Reading a nanobody's contacts on the arginine–glutamate face of a DUF2255 domain

The most distinctive residue of this site was an arginine on a strand of the target, lying close enough to a glutamate on a neighboring stretch of strand that one binder side chain could meet both. A residue placed there faced a positive and a negative charge at once, with a greasy valine nearby. The target was a DUF2255 domain-containing protein, and the binder was a nanobody, a single antibody domain that reaches its target mainly through three loops, CDR1 to CDR3. Every structure and verdict below is a model's computed view of the interface, not a laboratory finding. Whether any of these designs binds in reality is unknown.

Target sequence: MTVQELETLVQSKKVHQIRCGDHRFIDITIVATEGRFFVRQYKFRKRSWYDAFLVNPEGAMKIGDLEVEIKGVVPDDIDQVNPKVNKAYRKLLGLIYPAMRLTYDTKKHEASTLELVPTL

Starting nanobody: EVQLVESGGGLVQAGGSLGLSCSASGLTSSFLYMGWYRQAPGKQREFVARITKGGRTFYADTVKGRFTISRDNAKNTVYLQMNSLKPEDTAVYYCSSFSRGTPDYWGQGTLVTVSS

Predicted starting complex, target first:
């Protein structure tokens, strides 16, 4: 499977999951832009999936029935990619995304951008 | 091809310090991070520390405050300074690297023995 095929699949499905290490899969919205894949937090509590990836980057993402091994990393270019990630979420979720951003800390949300790097 | 060579392992008394280094060759612009893992006899390999291309660091809870990972970009070398060593830190320490679109690369390992 190519990165482009995976990007198309992620963009075509609404229900995605991620798993860090040996933890269980959780529901999350994965977005794709320019051949890269990202997730963000909406709830900011201790022992989150985000915190787990900071320690152990190994994991998986699930798109429909397809499971792909990934590493979850904080992108070094987060300030450059965040505008693109914003657009990708808005494209996927439509008007739901701006409405959701009115209910939570936008700065914390954007700071929580995690890149999912597939090991294809 | 990426090649990673560890050095600095040895025997040290509990409470002591030891510095490890990992010399890298063949890293490309797709390089994301380098790190250290360790494997004690009969145990699974475990994460110790990671440093990204941009210099951000991450540590396992068991080593926070005692170990420091750092990087010399000019020498393509990653260091692990280990202080306040304990017998449970005894392991083979492996250097690793990760880049987009490639498998992980691993060094040969260097043995650290911490005696009581």
């Amino acid at each position: 499977m190519t990165v482009q095929e995976l990007e198309t699949l992620v963009q075509s499905k609404k229900v995605h999951q991620i798993r860090c290490g040996d933890h269980r899969f959780i529901d999350i919205t994965i977005v794709a832009t320019e051949g890269r894949f990202f997730v963000r937090q909406y709830k900011f509590r201790k022992r989150s999936w985000y915190d787990a990836f900071l320690v152990n980057p190994e994991g998986a993402m699930k798109i429909g029935d397809l499971e792909v091994e990934i590493k979850g990393v904080v992108p070094d270019d987060i300030d450059q990619v965040n505008p693109k990630v914003n657009k990708a979420y808005r494209k996927l979720l439509g008007l739901i995304y701006p409405a959701m951003r009115l209910t939570y800390d936008t700065k914390k949300h954007e700071a929580s951008t995690l890149e999912l790097v597939p090991t294809l | 091809e990426v090649q990673l060579v560890e050095s600095g392992g040895g025997l040290v008394q509990a409470g002591g310090s030891l510095g490890l280094s990992c010399s890298a060759s063949g890293l490309t612009s797709s390089f994301l991070y380098m790190g250290w893992y360790r494997q004690a006899p009969g145990k699974q390999r475990e994460f110790v520390a990671r440093i990204t291309k941009g210099g951000r660091t991450f540590y396992a809870d068991t080593v926070k405050g005692r170990f420091t990972i750092s990087r010399d970009n000019a020498k393509n070398t990653v260091y692990l300074q280990m202080n306040s060593l304990k017998p449970e830190d005894t392991a083979v320490y492996y250097c690793s690297s990760f880049s987009r679109g490639t498998p992980d690369y691993w060094g040969q390992g260097t043995l650290v023995t911490v005696s009581s």

Residues were numbered sequentially along each chain, so the nanobody numbers do not follow an antibody scheme. The arginine and glutamate described above were the target's Arg36 and Glu115. In the starting model, CDR3 met them through Arg100, while Phe98 lay against the target's Lys71, Val117 and Thr119, and Asp104 formed a salt bridge with Lys71. CDR1 covered Val117 and the Lys71–Val73 strand. CDR2 ran from the target's helical Leu54 to the loop containing Val74 and Asp76. This design was the first baseline.

The first variant was p.Leu32Lys + p.Phe98Leu. Leu32, in CDR1, had rested against the target's Val117; Phe98, in CDR3, had covered Lys71, Val117 and Thr119. The pair ranked far worse, and the baseline stayed in place. The model gave no trustworthy placement, so new contacts could not be read. A charged lysine suits a greasy valine poorly, which may have contributed, but the two swaps were not separated.

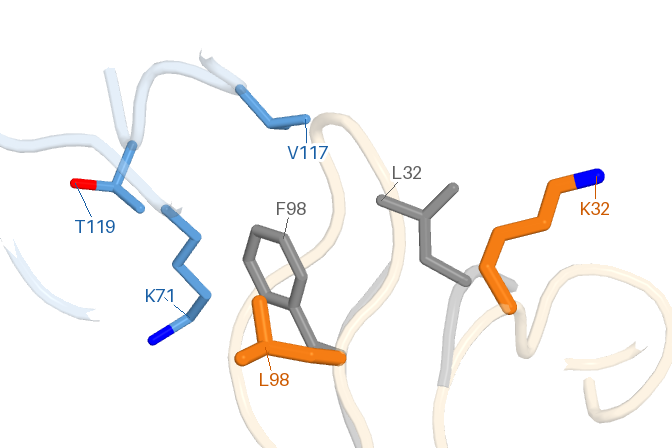
Close-up of p.Leu32Lys + p.Phe98Leu laid onto the earlier pose, with the old side chains gray, the new ones orange and the target's Lys71, Val117 and Thr119 blue. Dashes in these pictures mark polar contacts in a single prediction; a bond that most other predictions lack is treated as absent in the text.

Next came p.Arg50Trp + p.Asp104Phe. The side chain of Arg50, in CDR2, had hydrogen-bonded to the backbone of the target's Leu54 and lain against Pro57. Asp104, in CDR3, had paired with Lys71, although it also sat near the like-charged Glu58. This variant was strongly disfavored by the calculation and was not kept. Its interface could not be resolved with confidence. Phenylalanine cannot replace a salt bridge to Lys71, a plausible part of the loss, though either swap could have been responsible.

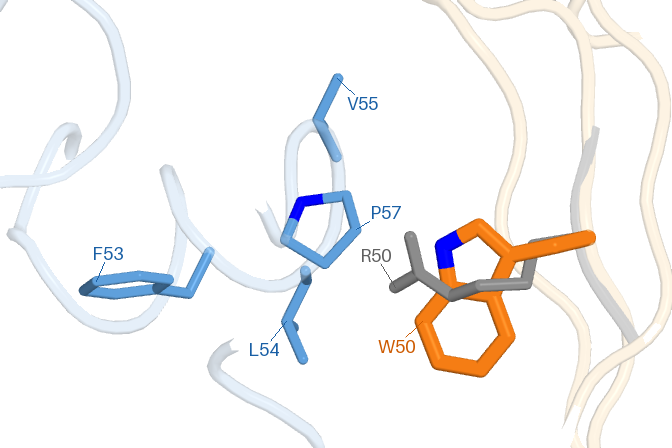
Close-up of p.Arg50Trp laid onto the earlier pose, with the target's Phe53, Leu54, Val55 and Pro57.

A single swap followed in CDR2, p.Arg56Tyr. Arg56 had lain along the target's Val74. The variant was predicted to be very harmful, and the baseline was retained. No reliable contacts emerged for the tyrosine. Because an aromatic ring could also cover a valine, the known contacts do not explain the size of the loss.

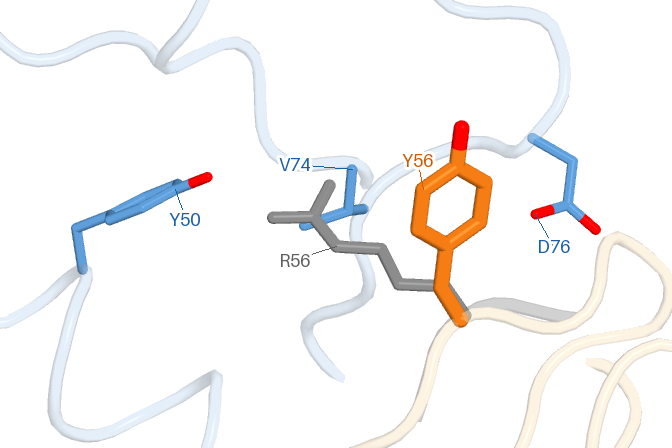
Close-up of p.Arg56Tyr laid onto the earlier pose, with the target's Tyr50, Val74 and Asp76.

The variant p.Phe58Trp + p.Arg100Asn changed CDR2 and CDR3 together. Phe58 had covered the target's Leu54; Arg100 had formed a salt bridge with Glu115 while lying near the like charge of Arg36. Predicted binding was much weaker, so neither swap was carried forward. The new side chains could not be placed dependably. Asparagine carries no charge to pair with Glu115, which may have mattered, but the tryptophan was changed in at the same time.

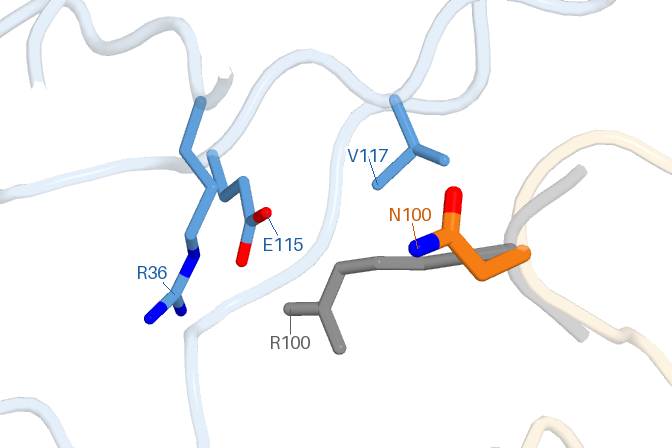
Close-up of p.Arg100Asn laid onto the earlier pose, with the target's Arg36, Glu115 and Val117.

With p.Arg50Val, CDR2 position 50 was tested alone. The arginine's side chain had reached the backbone of the target's Leu54 and also touched Pro57. The swap was predicted to impair binding severely, and the baseline did not change. The contacts of Val50 remained uncertain. Valine is shorter and cannot hydrogen-bond through its side chain, so lost reach was the likely reason.

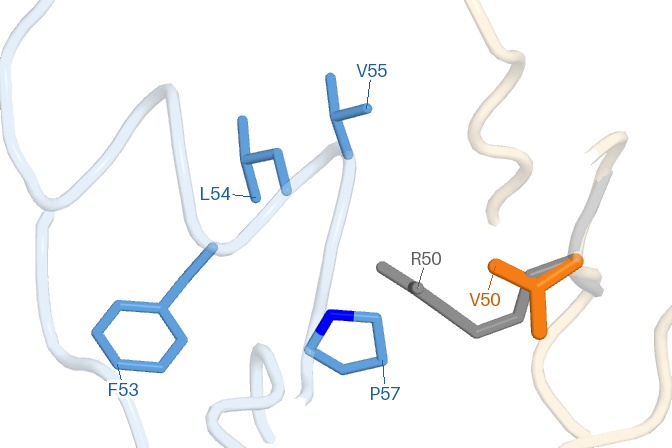
Close-up of p.Arg50Val laid onto the earlier pose, with the target's Phe53, Leu54, Val55 and Pro57.

In p.Arg100Glu, the CDR3 residue facing the target's Arg36 and Glu115 had its charge reversed. The old arginine had paired with Glu115 and crowded Arg36 with a like charge. The variant ranked far worse and was set aside. Its binding arrangement was too uncertain to interpret. Glutamate could in principle attract Arg36, but it would also repel Glu115, and that repulsion may have outweighed the gain.

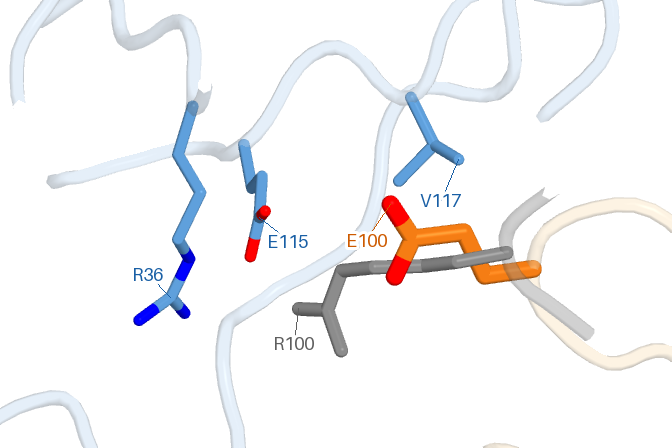
Close-up of p.Arg100Glu, with the target's Arg36, Glu115 and Val117.

The same CDR3 position was then changed alongside CDR1 in p.Tyr33Asn + p.Arg100Tyr. Tyr33 had covered the target's Lys71 and Val73, and Arg100 had kept its contacts with Arg36 and Glu115. The calculation disfavored the pair heavily, leaving the baseline as it was. No firm contacts could be assigned. Asparagine is small and polar, a weak cover for Val73, but this variant alone could not show which swap did the damage.

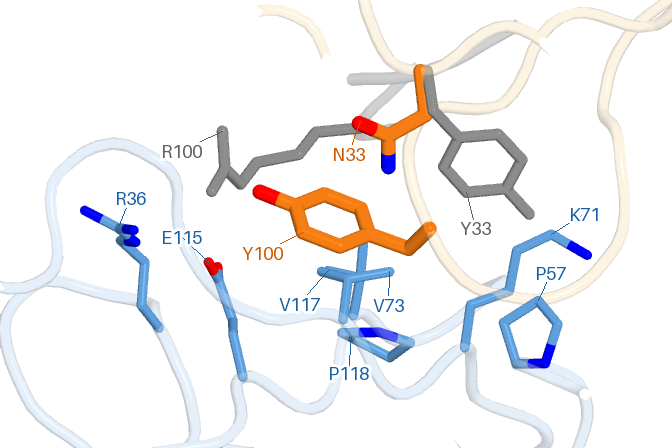
Close-up of p.Tyr33Asn + p.Arg100Tyr laid onto the earlier pose, with the target's Arg36, Pro57, Lys71, Val73, Glu115, Val117 and Pro118.

In p.Tyr33Ser + p.Phe58Tyr, the CDR1 tyrosine over the target's Lys71 and Val73 was changed together with the CDR2 phenylalanine over Leu54. Predicted binding was far weaker, and the pair was dropped. The resulting interface was not modelled convincingly. Serine offers little surface to cover Val73, a possible cause, while the effect of Tyr58 could not be isolated.

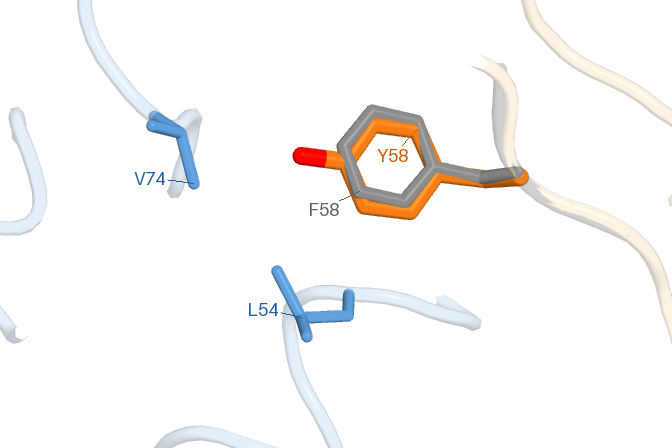
Close-up of p.Phe58Tyr laid onto the earlier pose, with the target's Leu54 and Val74.

The variant p.Tyr33Phe + p.Arg100Tyr returned to CDR1 and CDR3. Tyr33 still touched Lys71 and Val73 of the target, and Arg100 still met Glu115 beside Arg36. This pair ranked better and became the new baseline. Phe33 kept its contact with Val73, while Tyr100 hydrogen-bonded to both Arg36 and Glu115 and lay against Glu115 and Val117. Elsewhere, the binder's Tyr37 gained a hydrogenbond to Glu58 and Phe47 touched Asn56, but Arg50 lost its bond to the backbone of Leu54. A neutral, polar aromatic probably suited the mixed charges better than arginine did. The earlier pair had carried the same Tyr100, so the contrast between Asn33 and Phe33 points to an aromatic need at position 33.

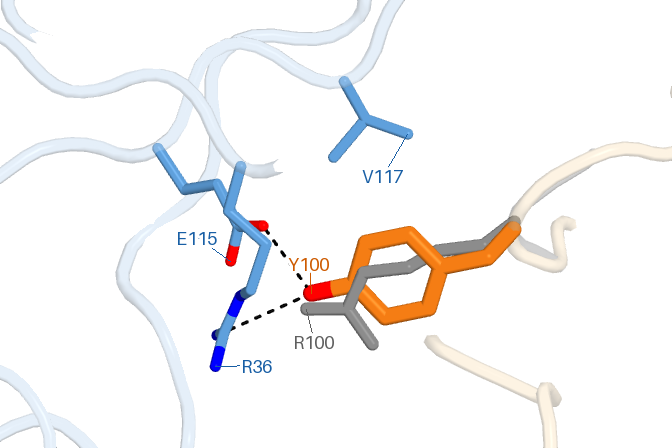
Close-up of p.Arg100Tyr, with the target's Arg36, Glu115 and Val117.

The next swap, p.Tyr100Phe, tested the hydroxyl of that CDR3 tyrosine. Tyr100 had hydrogen-bonded to the target's Arg36 and Glu115 and rested against Glu115 and Val117. The variant was predicted to be very harmful, and Tyr100 stayed in the baseline. Phe100 had no dependable contacts to report. Phenylalanine keeps the ring but lacks the hydroxyl, so the lost hydrogen bonding was the likely reason.

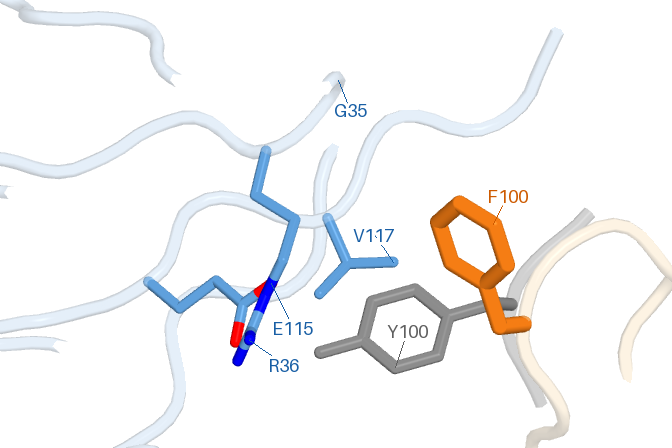
Close-up of p.Tyr100Phe laid onto the earlier pose, with the target's Gly35, Arg36, Glu115 and Val117.

Attention then moved to the tip of CDR2 with p.Gly54Thr. Gly54 had no side chain to offer, but its backbone hydrogen-bonded to the target's Asp76. The swap was predicted to improve binding and was carried forward. Thr54 kept the backbone bond, added one from its side chain to Asp76, and lay against that residue. A small hydroxyl-bearing side chain probably strengthened the grip on the acidic loop.

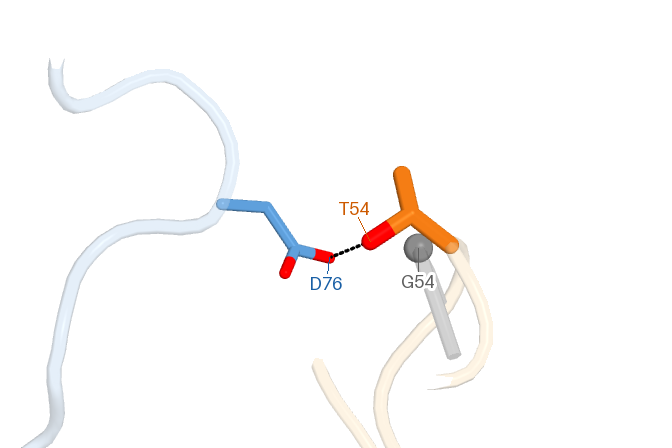
Close-up of p.Gly54Thr, with the target's Asp76.

In p.Thr52Gly + p.Tyr100Phe, the CDR2 threonine that hydrogen-bonded to and touched the target's Asp76 was changed along with the CDR3 tyrosine that engaged Arg36, Glu115 and Val117. The variant ranked far worse, and the baseline kept both original residues. The model could not settle the new contacts. Both replacements lack a hydroxyl, a likely source of loss, but the share due to Gly52 was unresolved.

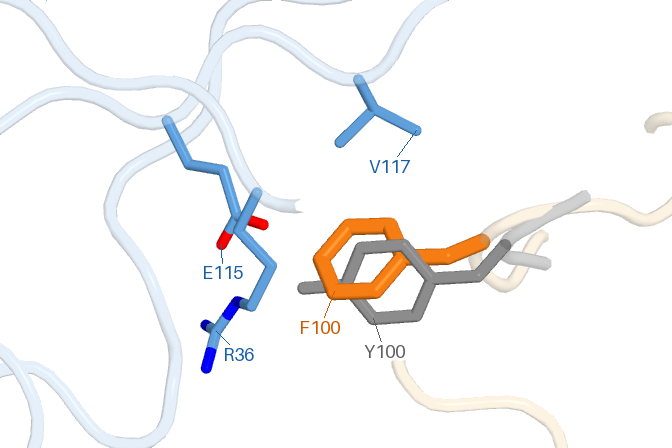
Close-up of p.Tyr100Phe, with the target's Arg36, Glu115 and Val117.

The neighboring CDR2 residue was changed in p.Lys53Asn. Lys53 had met the target's Asp76 through a backbone hydrogen bond rather than through its side chain. The variant was strongly disfavored by the calculation and was not retained. No clear replacement contact was modelled. The recorded contacts do not explain the loss, since asparagine also has a backbone able to hydrogen-bond.

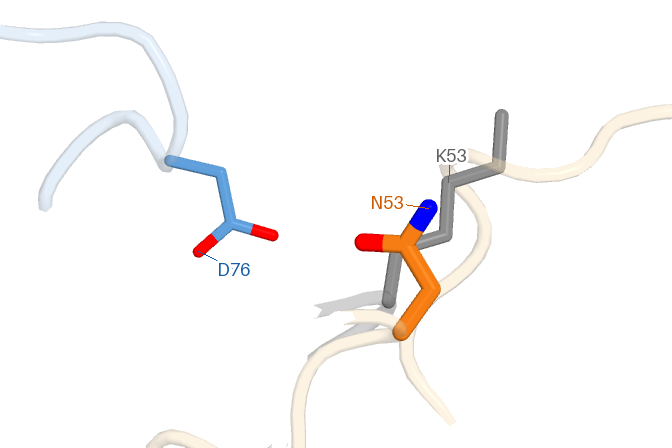
Close-up of p.Lys53Asn laid onto the earlier pose, with the target's Asp76.

CDR1 was examined again through p.Phe33Gln. By this stage Phe33 covered both Lys71 and Val73 of the target. Predicted binding became far weaker, so phenylalanine was kept. Gln33 could not be positioned with confidence. Glutamine is polar and lacks an aromatic ring, which probably made it a poor substitute over Val73.

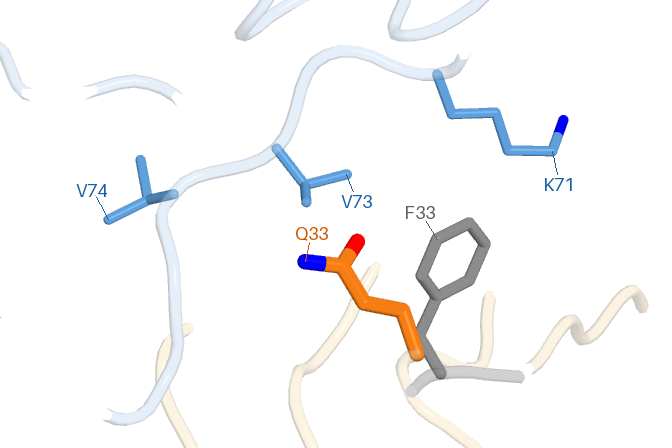
Close-up of p.Phe33Gln, with the target's Lys71, Val73 and Val74.

Two CDR2 residues were changed in p.Arg56Pro + p.Phe58Lys. Arg56 had lain against the target's Val74, and Phe58 had covered Leu54 and Val74. The pair was predicted to impair binding severely and left the baseline untouched. Its contacts could not be read reliably. Lysine places a charge where a greasy ring had been, a plausible problem, but the proline may have contributed as well.

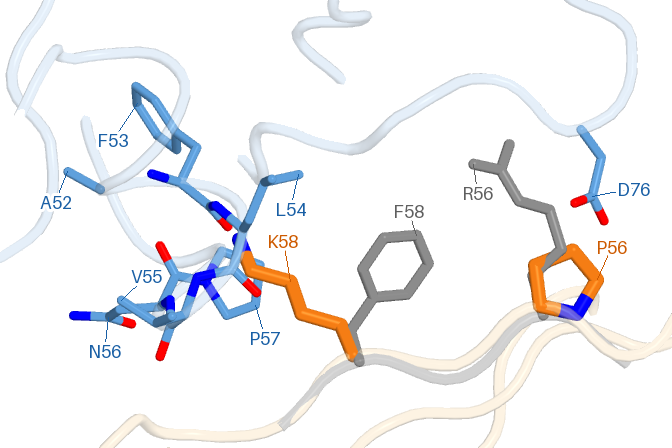
Close-up of p.Arg56Pro + p.Phe58Lys laid onto the earlier pose, with the target's Ala52, Phe53, Leu54, Val55, Asn56, Pro57 and Asp76.

The swap p.Leu32Ala trimmed the CDR1 side chain resting against the target's Val117. It ranked far worse, and Leu32 remained. The model offered no secure contact for the alanine. Alanine is greasy but small, so it probably left Val117 poorly covered.

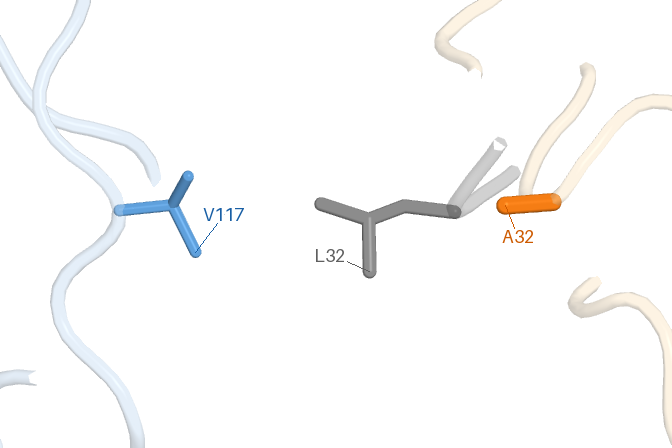
Close-up of p.Leu32Ala laid onto the earlier pose, with the target's Val117.

In p.Thr52His, the CDR2 threonine that hydrogen-bonded to the target's Asp76 was changed alone. The variant was predicted to be very harmful, and the threonine was kept. The position of His52 was not resolved convincingly. Histidine can also hydrogen-bond, so its greater bulk, at a spot where several CDR2 residues meet Asp76, was the likelier difficulty.

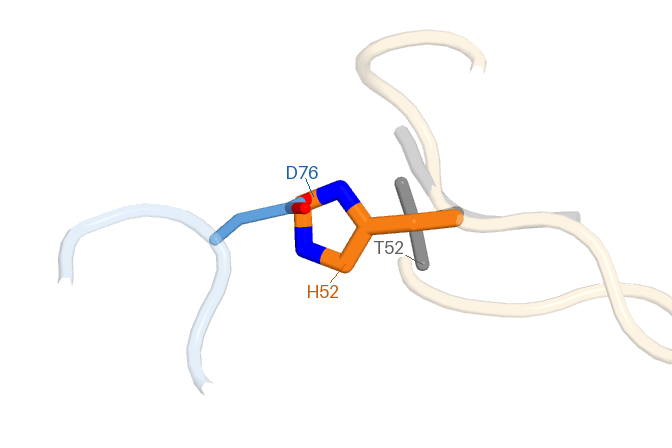
Close-up of p.Thr52His laid onto the earlier pose, with the target's Asp76.

The variant p.Leu32Ile reshaped the same CDR1 side chain against the target's Val117 without changing its size. It was favored by the calculation and became the new baseline. Ile32 kept the contact with Val117, although the backbone hydrogen bond from Lys53 to Asp76 was lost. The branched shape of isoleucine may have fitted the valine slightly better, but the contact list shows no gain that would prove it.

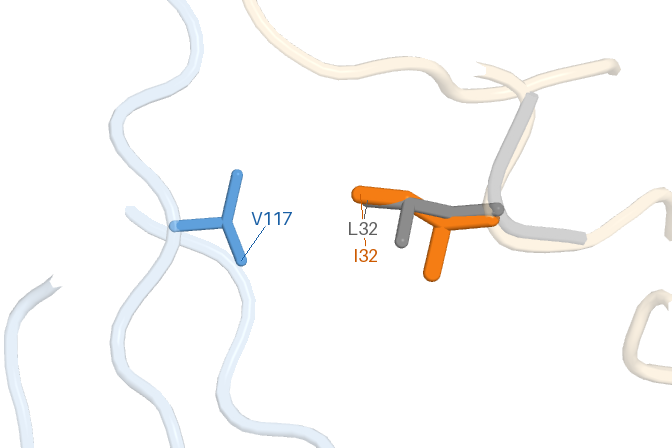
Close-up of p.Leu32Ile, with the target's Val117.

The variant p.Phe98Arg + p.Tyr100Ser changed two CDR3 residues. Phe98 had covered the target's Lys71, Val117 and Thr119, while Tyr100 had hydrogen-bonded to Arg36 and Glu115 and rested against Glu115 and Val117. The pair ranked far worse, and the baseline was unchanged. No credible set of new contacts was obtained. Arginine brings a like charge toward Lys71, which may have hurt, but the small serine could also have been at fault.

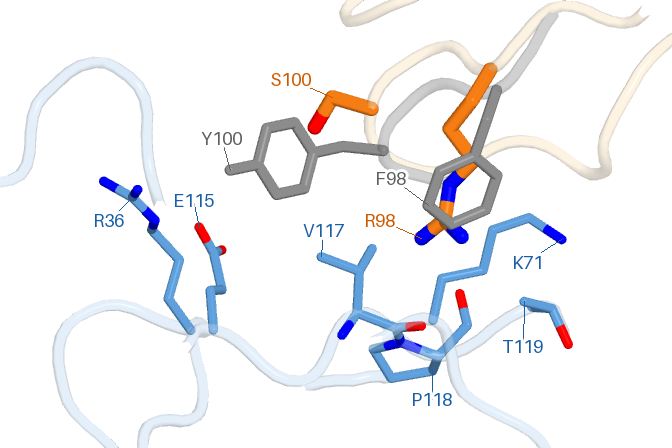
Close-up of p.Phe98Arg + p.Tyr100Ser laid onto the earlier pose, with the target's Arg36, Lys71, Glu115, Val117, Pro118 and Thr119.

The overall best design therefore carried p.Leu32Ile + p.Tyr33Phe + p.Gly54Thr + p.Arg100Tyr. It ranked far better than the starting nanobody, and its interface was modelled with confidence.

Final nanobody: EVQLVESGGGLVQAGGSLGLSCSASGLTSSFIFMGWYRQAPGKQREFVARITKTGRTFYADTVKGRFTISRDNAKNTVYLQMNSLKPEDTAVYYCSSFSYGTPDYWGQGTLVTVSS

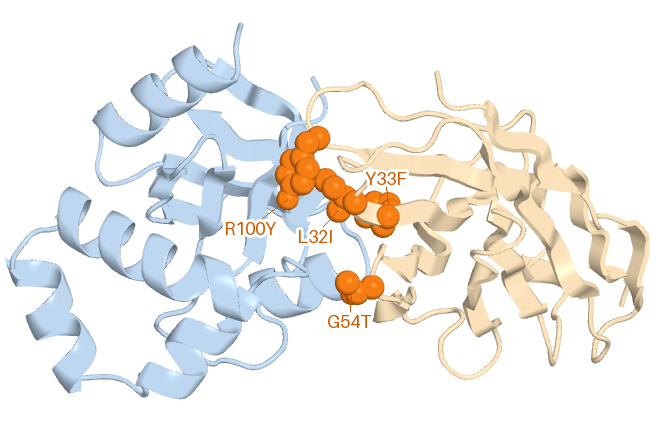
The whole final complex, with the target pale blue, the binder pale orange and the side chains that differ from the start shown as orange spheres.

Taken together, the predictions favored a binder that matched each patch of this target with a different kind of side chain. At Arg36 and Glu115, they favored tyrosine at binder position 100, where a neutral ring with a hydroxyl could serve both charged residues and also cover Val117. Removing only the hydroxyl was predicted to be costly, as was placing a glutamate there in the starting design. Tyrosine was not sufficient by itself, because it failed when paired with Asn33.

In CDR1, the predictions favored a medium-sized, branched greasy residue at position 32 against Val117, with isoleucine ahead of leucine and alanine apparently too small. Position 33 called for an aromatic over Lys71 and Val73. Glutamine failed there alone, and asparagine fared far worse than phenylalanine when Tyr100 was present in both.

Around Asp76, small hydroxyl-bearing residues at positions 52 and 54 were favored, while histidine at 52 was not. Lysine at 53 was also best left alone, although its contacts did not show why. The bond between its backbone and Asp76 was absent from the final model, so that bond did not appear essential.

Arginine was preferred over valine at position 50 and over tyrosine at position 56, where it lay near Pro57 and Val74 respectively. The hydrogen bond from Arg50 to Leu54 was also dispensable in the later models. Phe58 over Leu54 and Val74, Phe98 over Lys71, Val117 and Thr119, and Asp104 paired with Lys71 all seemed worth keeping, but they were changed only alongside other residues, so their individual importance remains open. For a new binder to this site, the predictions favor greasy and aromatic cover over the valines, hydroxyls near Asp76 and a tyrosine between Arg36 and Glu115. They advise against small or polar replacements in CDR1 and against a negative charge facing Glu115.